Nanobody mutants against a Leuconostoc mesenteroides carbohydrate-binding domain-containing protein

Target sequence: MTDTTSNTLNASTGNTSNITFNSSSATITGDGATSDGNTVTISEAGTYNIEGTATDAQIIVNAPVTAAVKLVFNNVDLANQIGAVLNGNQFGSLAIEVVGTNNITTSVVVEDEESLDTINPNGAIYANGDLTIDGDGTLNISSTMNGISSDGTLTINSGTLNITKSYEALEGEIVLISQ

Starting nanobody, numbered sequentially along the chain: QVQLQESGGGLVQAGGSLRLSCAASGNSLSDYNSGWYRQAPGKERELVASIIGDIVKIYADSVKGRFTISRDNAKNTVYLQMNSLKPEDTAVYYCAAGRSRPRRGFRRTEDDYDYWGQGTQVTVSS

Predicted complex (target, then binder):
Amino acid sequence: MTDTTSNTLNASTGNTSNITFNSSSATITGDGATSDGNTVTISEAGTYNIEGTATDAQIIVNAPVTAAVKLVFNNVDLANQIGAVLNGNQFGSLAIEVVGTNNITTSVVVEDEESLDTINPNGAIYANGDLTIDGDGTLNISSTMNGISSDGTLTINSGTLNITKSYEALEGEIVLISQ
Amino acid sequence: QVQLQESGGGLVQAGGSLRLSCAASGNSLSDYNSGWYRQAPGKERELVASIIGDIVKIYADSVKGRFTISRDNAKNTVYLQMNSLKPEDTAVYYCAAGRSRPRRGFRRTEDDYDYWGQGTQVTVSS
């Protein structure tokens, strides 16, 4: 029995982990995420620092509905030919902090506008709930689907966001962009 | 309400640069989303670039990396810096503005703009 009971107020309930994409498979240090090739699944609250380059990347957030999840995009260059780069499927809260210059690309084949209604998730970055974007970096998005899509409130507080290809560049129940 | 006047168009050689300006009067553009559209002869008007809240910039795929939209709220002016110009950039360029408000989505279309300028011709020769 350590003094963790006297330290029960040590409020670190979330992980701090690092995810590095590369041409073959993502490497992960820390807890709360696993990889299968360049498909990374985040299943716990925490801050996940993400870097590297991959042409077949997928990040799935599938954490408890009480989990606060923060992703730090730190100079990533990630692409996906069959679906979203980020699929925020389940979480309590989801935030992206943008650091440096980041490129997110999807090249999913879309035959026409009506086929977009059947694509799920529909976005280079997708959240099944509220999504917040912060940080002082640059996020460049080129998508054959939507750019950033949230099933709740999409809030963009800071930084530079360049969307150079998309159907809906931004989508949400409400999209809030700081002036 | 808002009146928009474009300037800076003209004739330029391929590979050259132009900067378009869109001066606004009536109301401050700080309350507005702004954009640039263009229309070549016989073609539909298309988005070139839009700027929302000075944070979000949306570009047509055809101008990616060559054009930059910016806004100077103190001068009540929106700019389009056009570099590495190509003959296919030849068009009449229109400035547009619409009130900034919470909304469901942002398309690469003209649906959200209530005010339009009269246009300025850009001609890029080979």

All structures and binding changes here are computed predictions, not experimental observations.

1. V56I in the binder: likely a much poorer binder than the starting design. V56, in CDR2, sits against the target's hydrophobic I156, L161, L170 and I177, and isoleucine touches the same residues. The contacts do not explain the drop, though a snug site may have no room for an extra carbon. The starting sequence remains the working design.

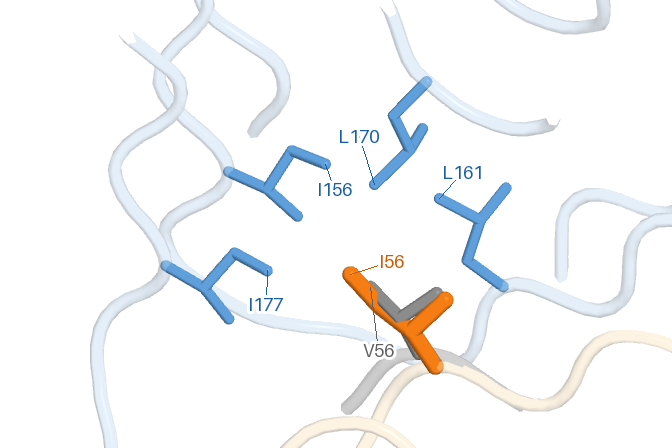
V56I beside target I156, L161, L170 and I177, with the old side chain gray, the new one orange and target residues blue. These views use one predicted model apiece and draw its polar contacts as dashes; the text counts only contacts that most of the models share.

2. The predicted verdict on Y59E, F106K and R108L together is greatly reduced binding. In CDR3, F106 lies on target L170, V175 and I177 and makes a backbone hydrogen bond with L170. Lysine gives all this up for a salt bridge to target E171. L108 loses the arginine's contact with target S166, while E59, in CDR2, keeps the backbone bond to target I163. Uncovering the hydrophobic patch is a plausible cost, but the mutations cannot be separated here. None is kept.

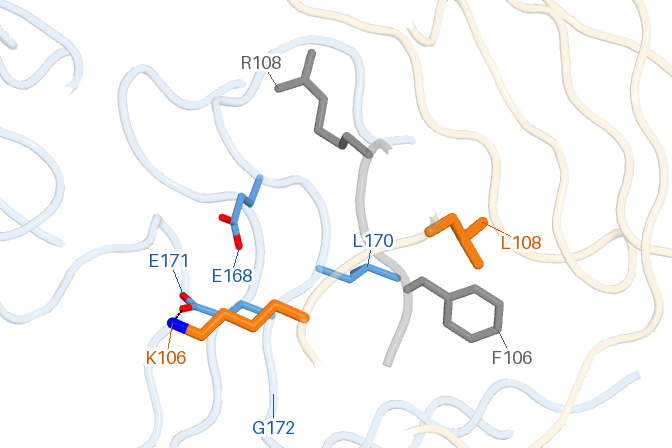
F106K and R108L near target E168, L170, E171 and G172, with the old binder laid onto the new pose.

3. Looking at Y59E alone, the predicted binding verdict is unfavorable. The backbone bond to target I163 survives, E59 touches target T164, and binder D61 reaches target K165. However, binder V56, K64 and R104 lose their packing against target I156, T164 and E173, respectively. Replacing the ring with a charge may unsettle the wider interface, so Y59 stays.

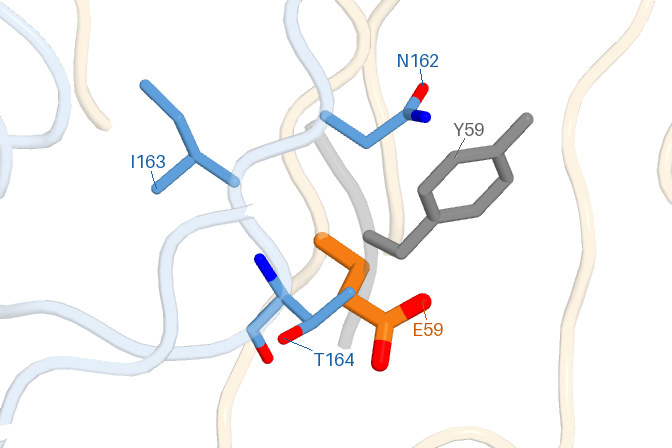
Y59E with target N162, I163 and T164.

4. The combination of S30L, R103L and F106R is a large predicted loss for binding. The model cannot place this mutant reliably, so its contacts are unknown. Previously, S30 in CDR1 only grazed target Q179, R103 in CDR3 bonded to target V175 through the backbone, and F106 covered the hydrophobic patch. A charge at 106 is again a suspect, without being isolated. The working design is unchanged.

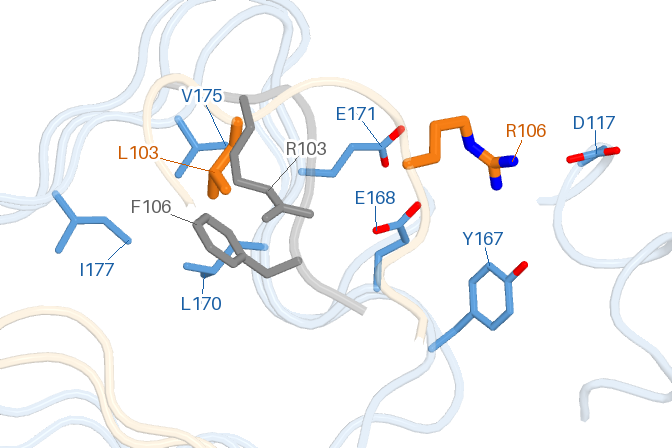
F106R and R103L laid onto the earlier design's pose, with target D117, Y167, E168, L170, E171, V175 and I177.

5. Comment attached to K57Y: seems to help binding in the model. K57, in CDR2, contributes backbone hydrogen bonds to the target strand at L161 and I163. Tyrosine keeps them and also rests against target T160 and N162. Its broad ring probably adds useful packing on top of the strand pairing. This mutant becomes the working design.

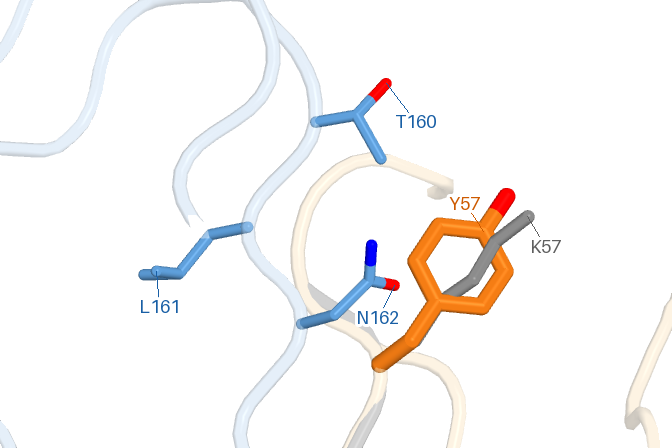
K57Y with target T160, L161 and N162.

6. Y57T in the binder: likely a far poorer binder than the working design. Threonine preserves the backbone pairing and hydrogen-bonds to target N162, but the packing against target T160 and N162 is gone. A small polar contact appears to be a poor substitute for the ring's surface. Y57 is retained.

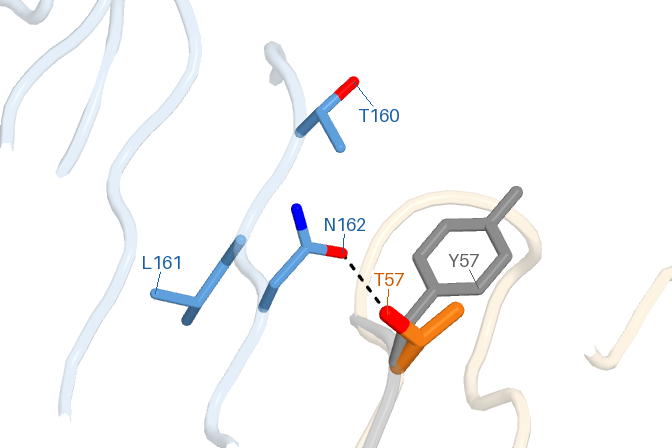
Y57T with target T160, L161 and N162.

7. The predicted verdict on G105S, F106Y and R108M, all in CDR3, is improved binding. G105 only brushes the target, whereas serine touches and hydrogen-bonds to target E168. In the working design's model, F106 has left its original seat and just skims E168. Y106 occupies the target's L170, V175 and I177 patch, with the backbone bond to L170 restored. Neither R108 nor M108 makes a lasting contact. A better-seated loop could explain the gain, although no single mutation can be credited. All three enter the working design.

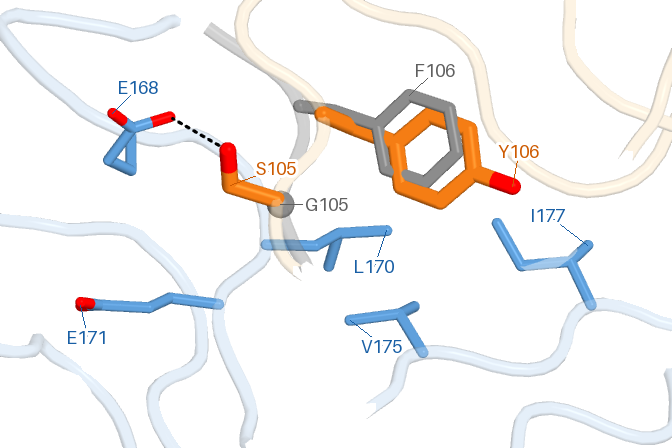
F106Y and G105S with target E168, L170, E171, V175 and I177.

8. Looking at I58P, the predicted binding verdict is strongly unfavorable. I58, in CDR2, leans on target K165 and A169, and the proline mutant yields no trustworthy bound structure. Proline lacks an amide hydrogen and restricts the backbone, so it may distort the segment between binder Y57 and Y59 that pairs with the target strand. It is discarded.

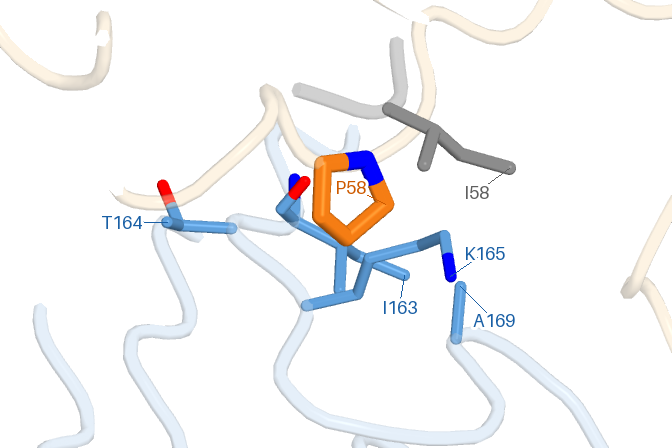
I58P laid onto the earlier design's pose, with target I163, T164, K165 and A169.

9. I58D is a large predicted loss for binding. Aspartate makes only glancing contact with target I163 and A169, losing the isoleucine's packing. Binder R107 also trades its salt bridge with target E113 for a hydrogen bond to the backbone of target S166. A short, charged side chain probably suits this nonpolar contact badly. I58 stays.

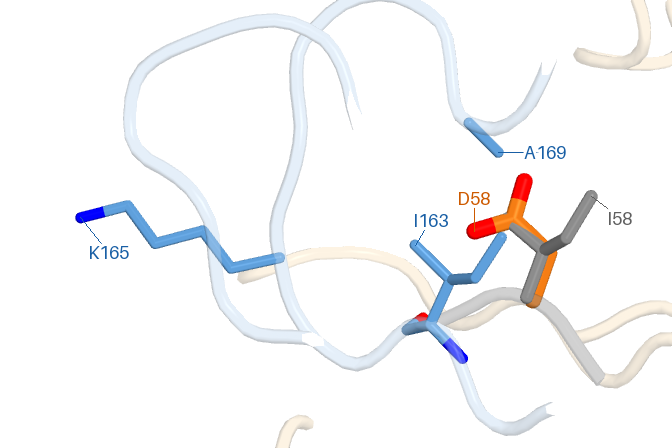
I58D with target I163, K165 and A169.

10. Comment attached to S100R: seems not to matter for predicted binding. S100, in CDR3, hydrogen-bonds to the target's terminal Q179, and arginine bonds to the backbone of target I177 instead. One polar contact apparently substitutes for the other. The working design keeps serine.

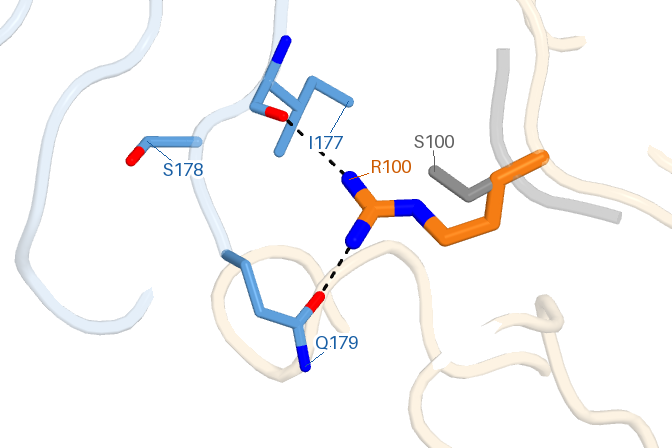
S100R with target I177, S178 and Q179.

11. Y106R in the binder: likely a much poorer binder than the working design. Like lysine in mutant 2, arginine abandons target L170, V175 and I177 and forms a salt bridge with E171, here also touching E168. The backbone bond to L170 disappears, as does that between binder R104 and target G172. Binder D61 gains a salt bridge with target K165. With position 106 now changed alone, the inference is firmer that ion pairs do not repay the lost aromatic packing and backbone bonds. Y106 is retained.

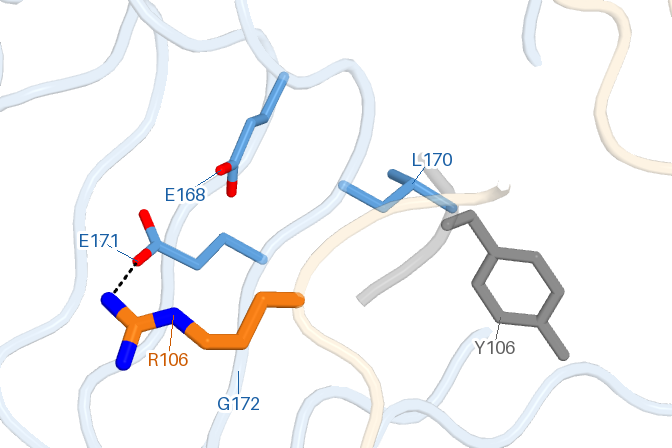
Y106R near target E168, L170, E171 and G172, with the old binder laid onto the new pose.

12. The predicted verdict on I52L, Y57L and S105G is sharply reduced binding. L52, in CDR2, touches target I177 just as isoleucine does. L57 keeps the strand pairing and the contact with target N162 but misses T160, and G105 loses the hydrogen bond to target E168. These losses fit mutants 6 and 7, but each mutation's share is unknown. None carries forward.

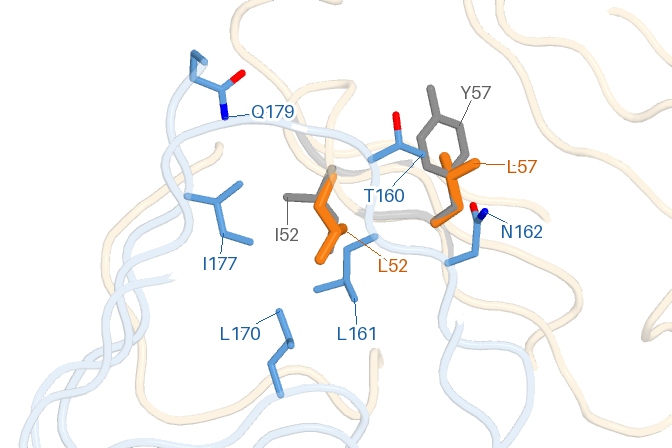
Y57L and I52L with target T160, L161, N162, L170, I177 and Q179.

13. Looking at N33D, the predicted binding verdict is favorable. N33, in CDR1, has only a marginal contact with target Q179, and aspartate has no persistent contact at all. The contacts leave this gain unexplained, and an indirect effect on the binder's loops is only a guess. D33 joins the working design.

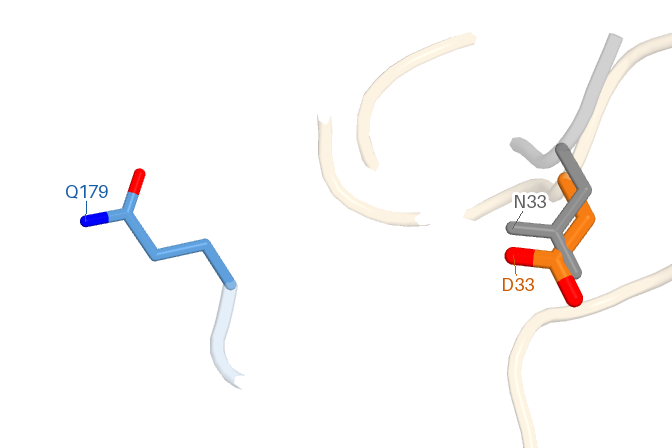
N33D with target Q179.

14. I58M is a predicted loss for binding. Methionine keeps the contact with target A169 and extends to L170. Binder I55 gains target I156 but loses S178, and binder M108 reaches target I163 and T164 while binder Y59 loses T164. The added contacts bring no net benefit, perhaps because branched isoleucine supports the paired strand better than flexible methionine. I58 stays.

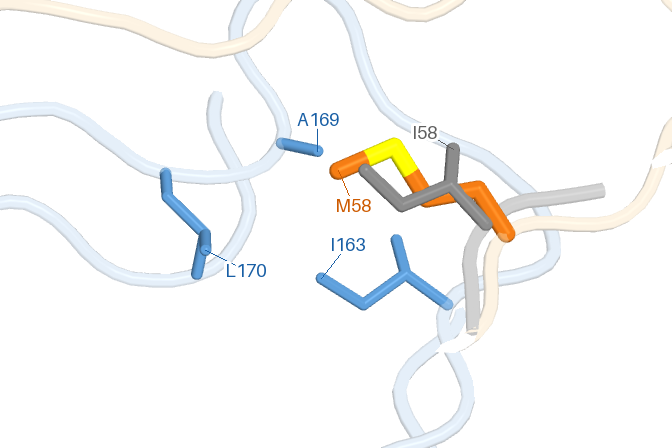
I58M with target I163, A169 and L170.

15. Comment attached to I58R, R103K and Y106H: seems to hurt binding severely in the model. No dependable pose emerges. The original residues supplied packing against target A169 (I58), a backbone bond to target V175 (R103) and cover for the hydrophobic patch (Y106). Charged arginine and smaller, more polar histidine are plausible liabilities, but blame cannot be assigned. The mutant is dropped.

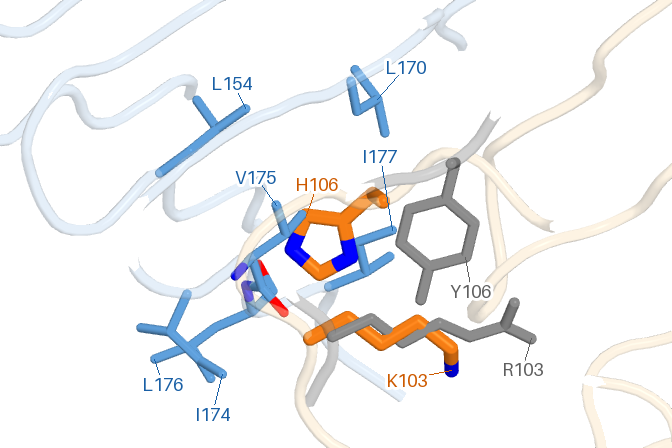
Y106H and R103K laid onto the earlier design's pose, with target L154, L170, I174, V175, L176 and I177.

The best design overall is mutant 13, which carries N33D, K57Y, G105S, F106Y and R108M. It is predicted to bind far better than the start, with a confidently modelled interface.

Final sequence: QVQLQESGGGLVQAGGSLRLSCAASGNSLSDYDSGWYRQAPGKERELVASIIGDIVYIYADSVKGRFTISRDNAKNTVYLQMNSLKPEDTAVYYCAAGRSRPRRSYRMTEDDYDYWGQGTQVTVSS

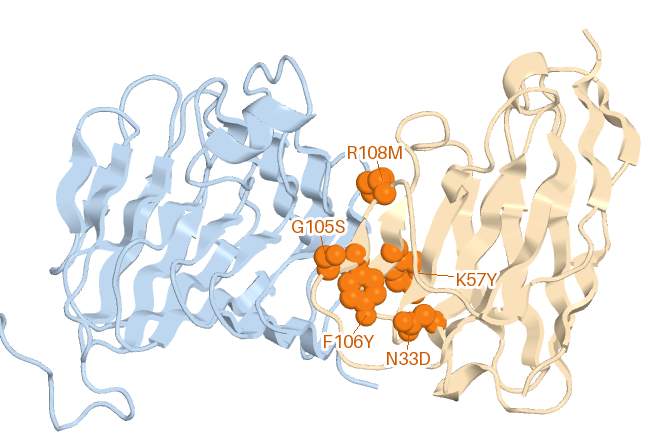
The final complex, with the target pale blue, the binder pale orange and side chains that differ from the start as orange spheres.

The predictions favor a binder that pairs its backbone with the target's strands and covers the hydrophobic residues between them. In CDR2, I55, Y57 and Y59 bond to the backbone of target L161 and I163. The preferred side chains are valine at 56 against target I156, L161, L170 and I177, tyrosine at 57 over target T160 and N162, isoleucine at 58 against target A169, and tyrosine rather than glutamate at 59.

In CDR3, the models favor a large aromatic ring at 106 over target L170, V175 and I177, supported by backbone bonds from R103 and R104 to target V175 and G172. Binder R107 adds a salt bridge to target E113. S105 and M108 are supported only as a group with Y106, D33 is favored for unclear reasons, and position 100 accepts serine or arginine. The predictions argue against enlarging V56 to isoleucine, shrinking Y57, putting proline, aspartate or methionine at 58, and exchanging the ring at 106 for a positive charge, even with target glutamates close by.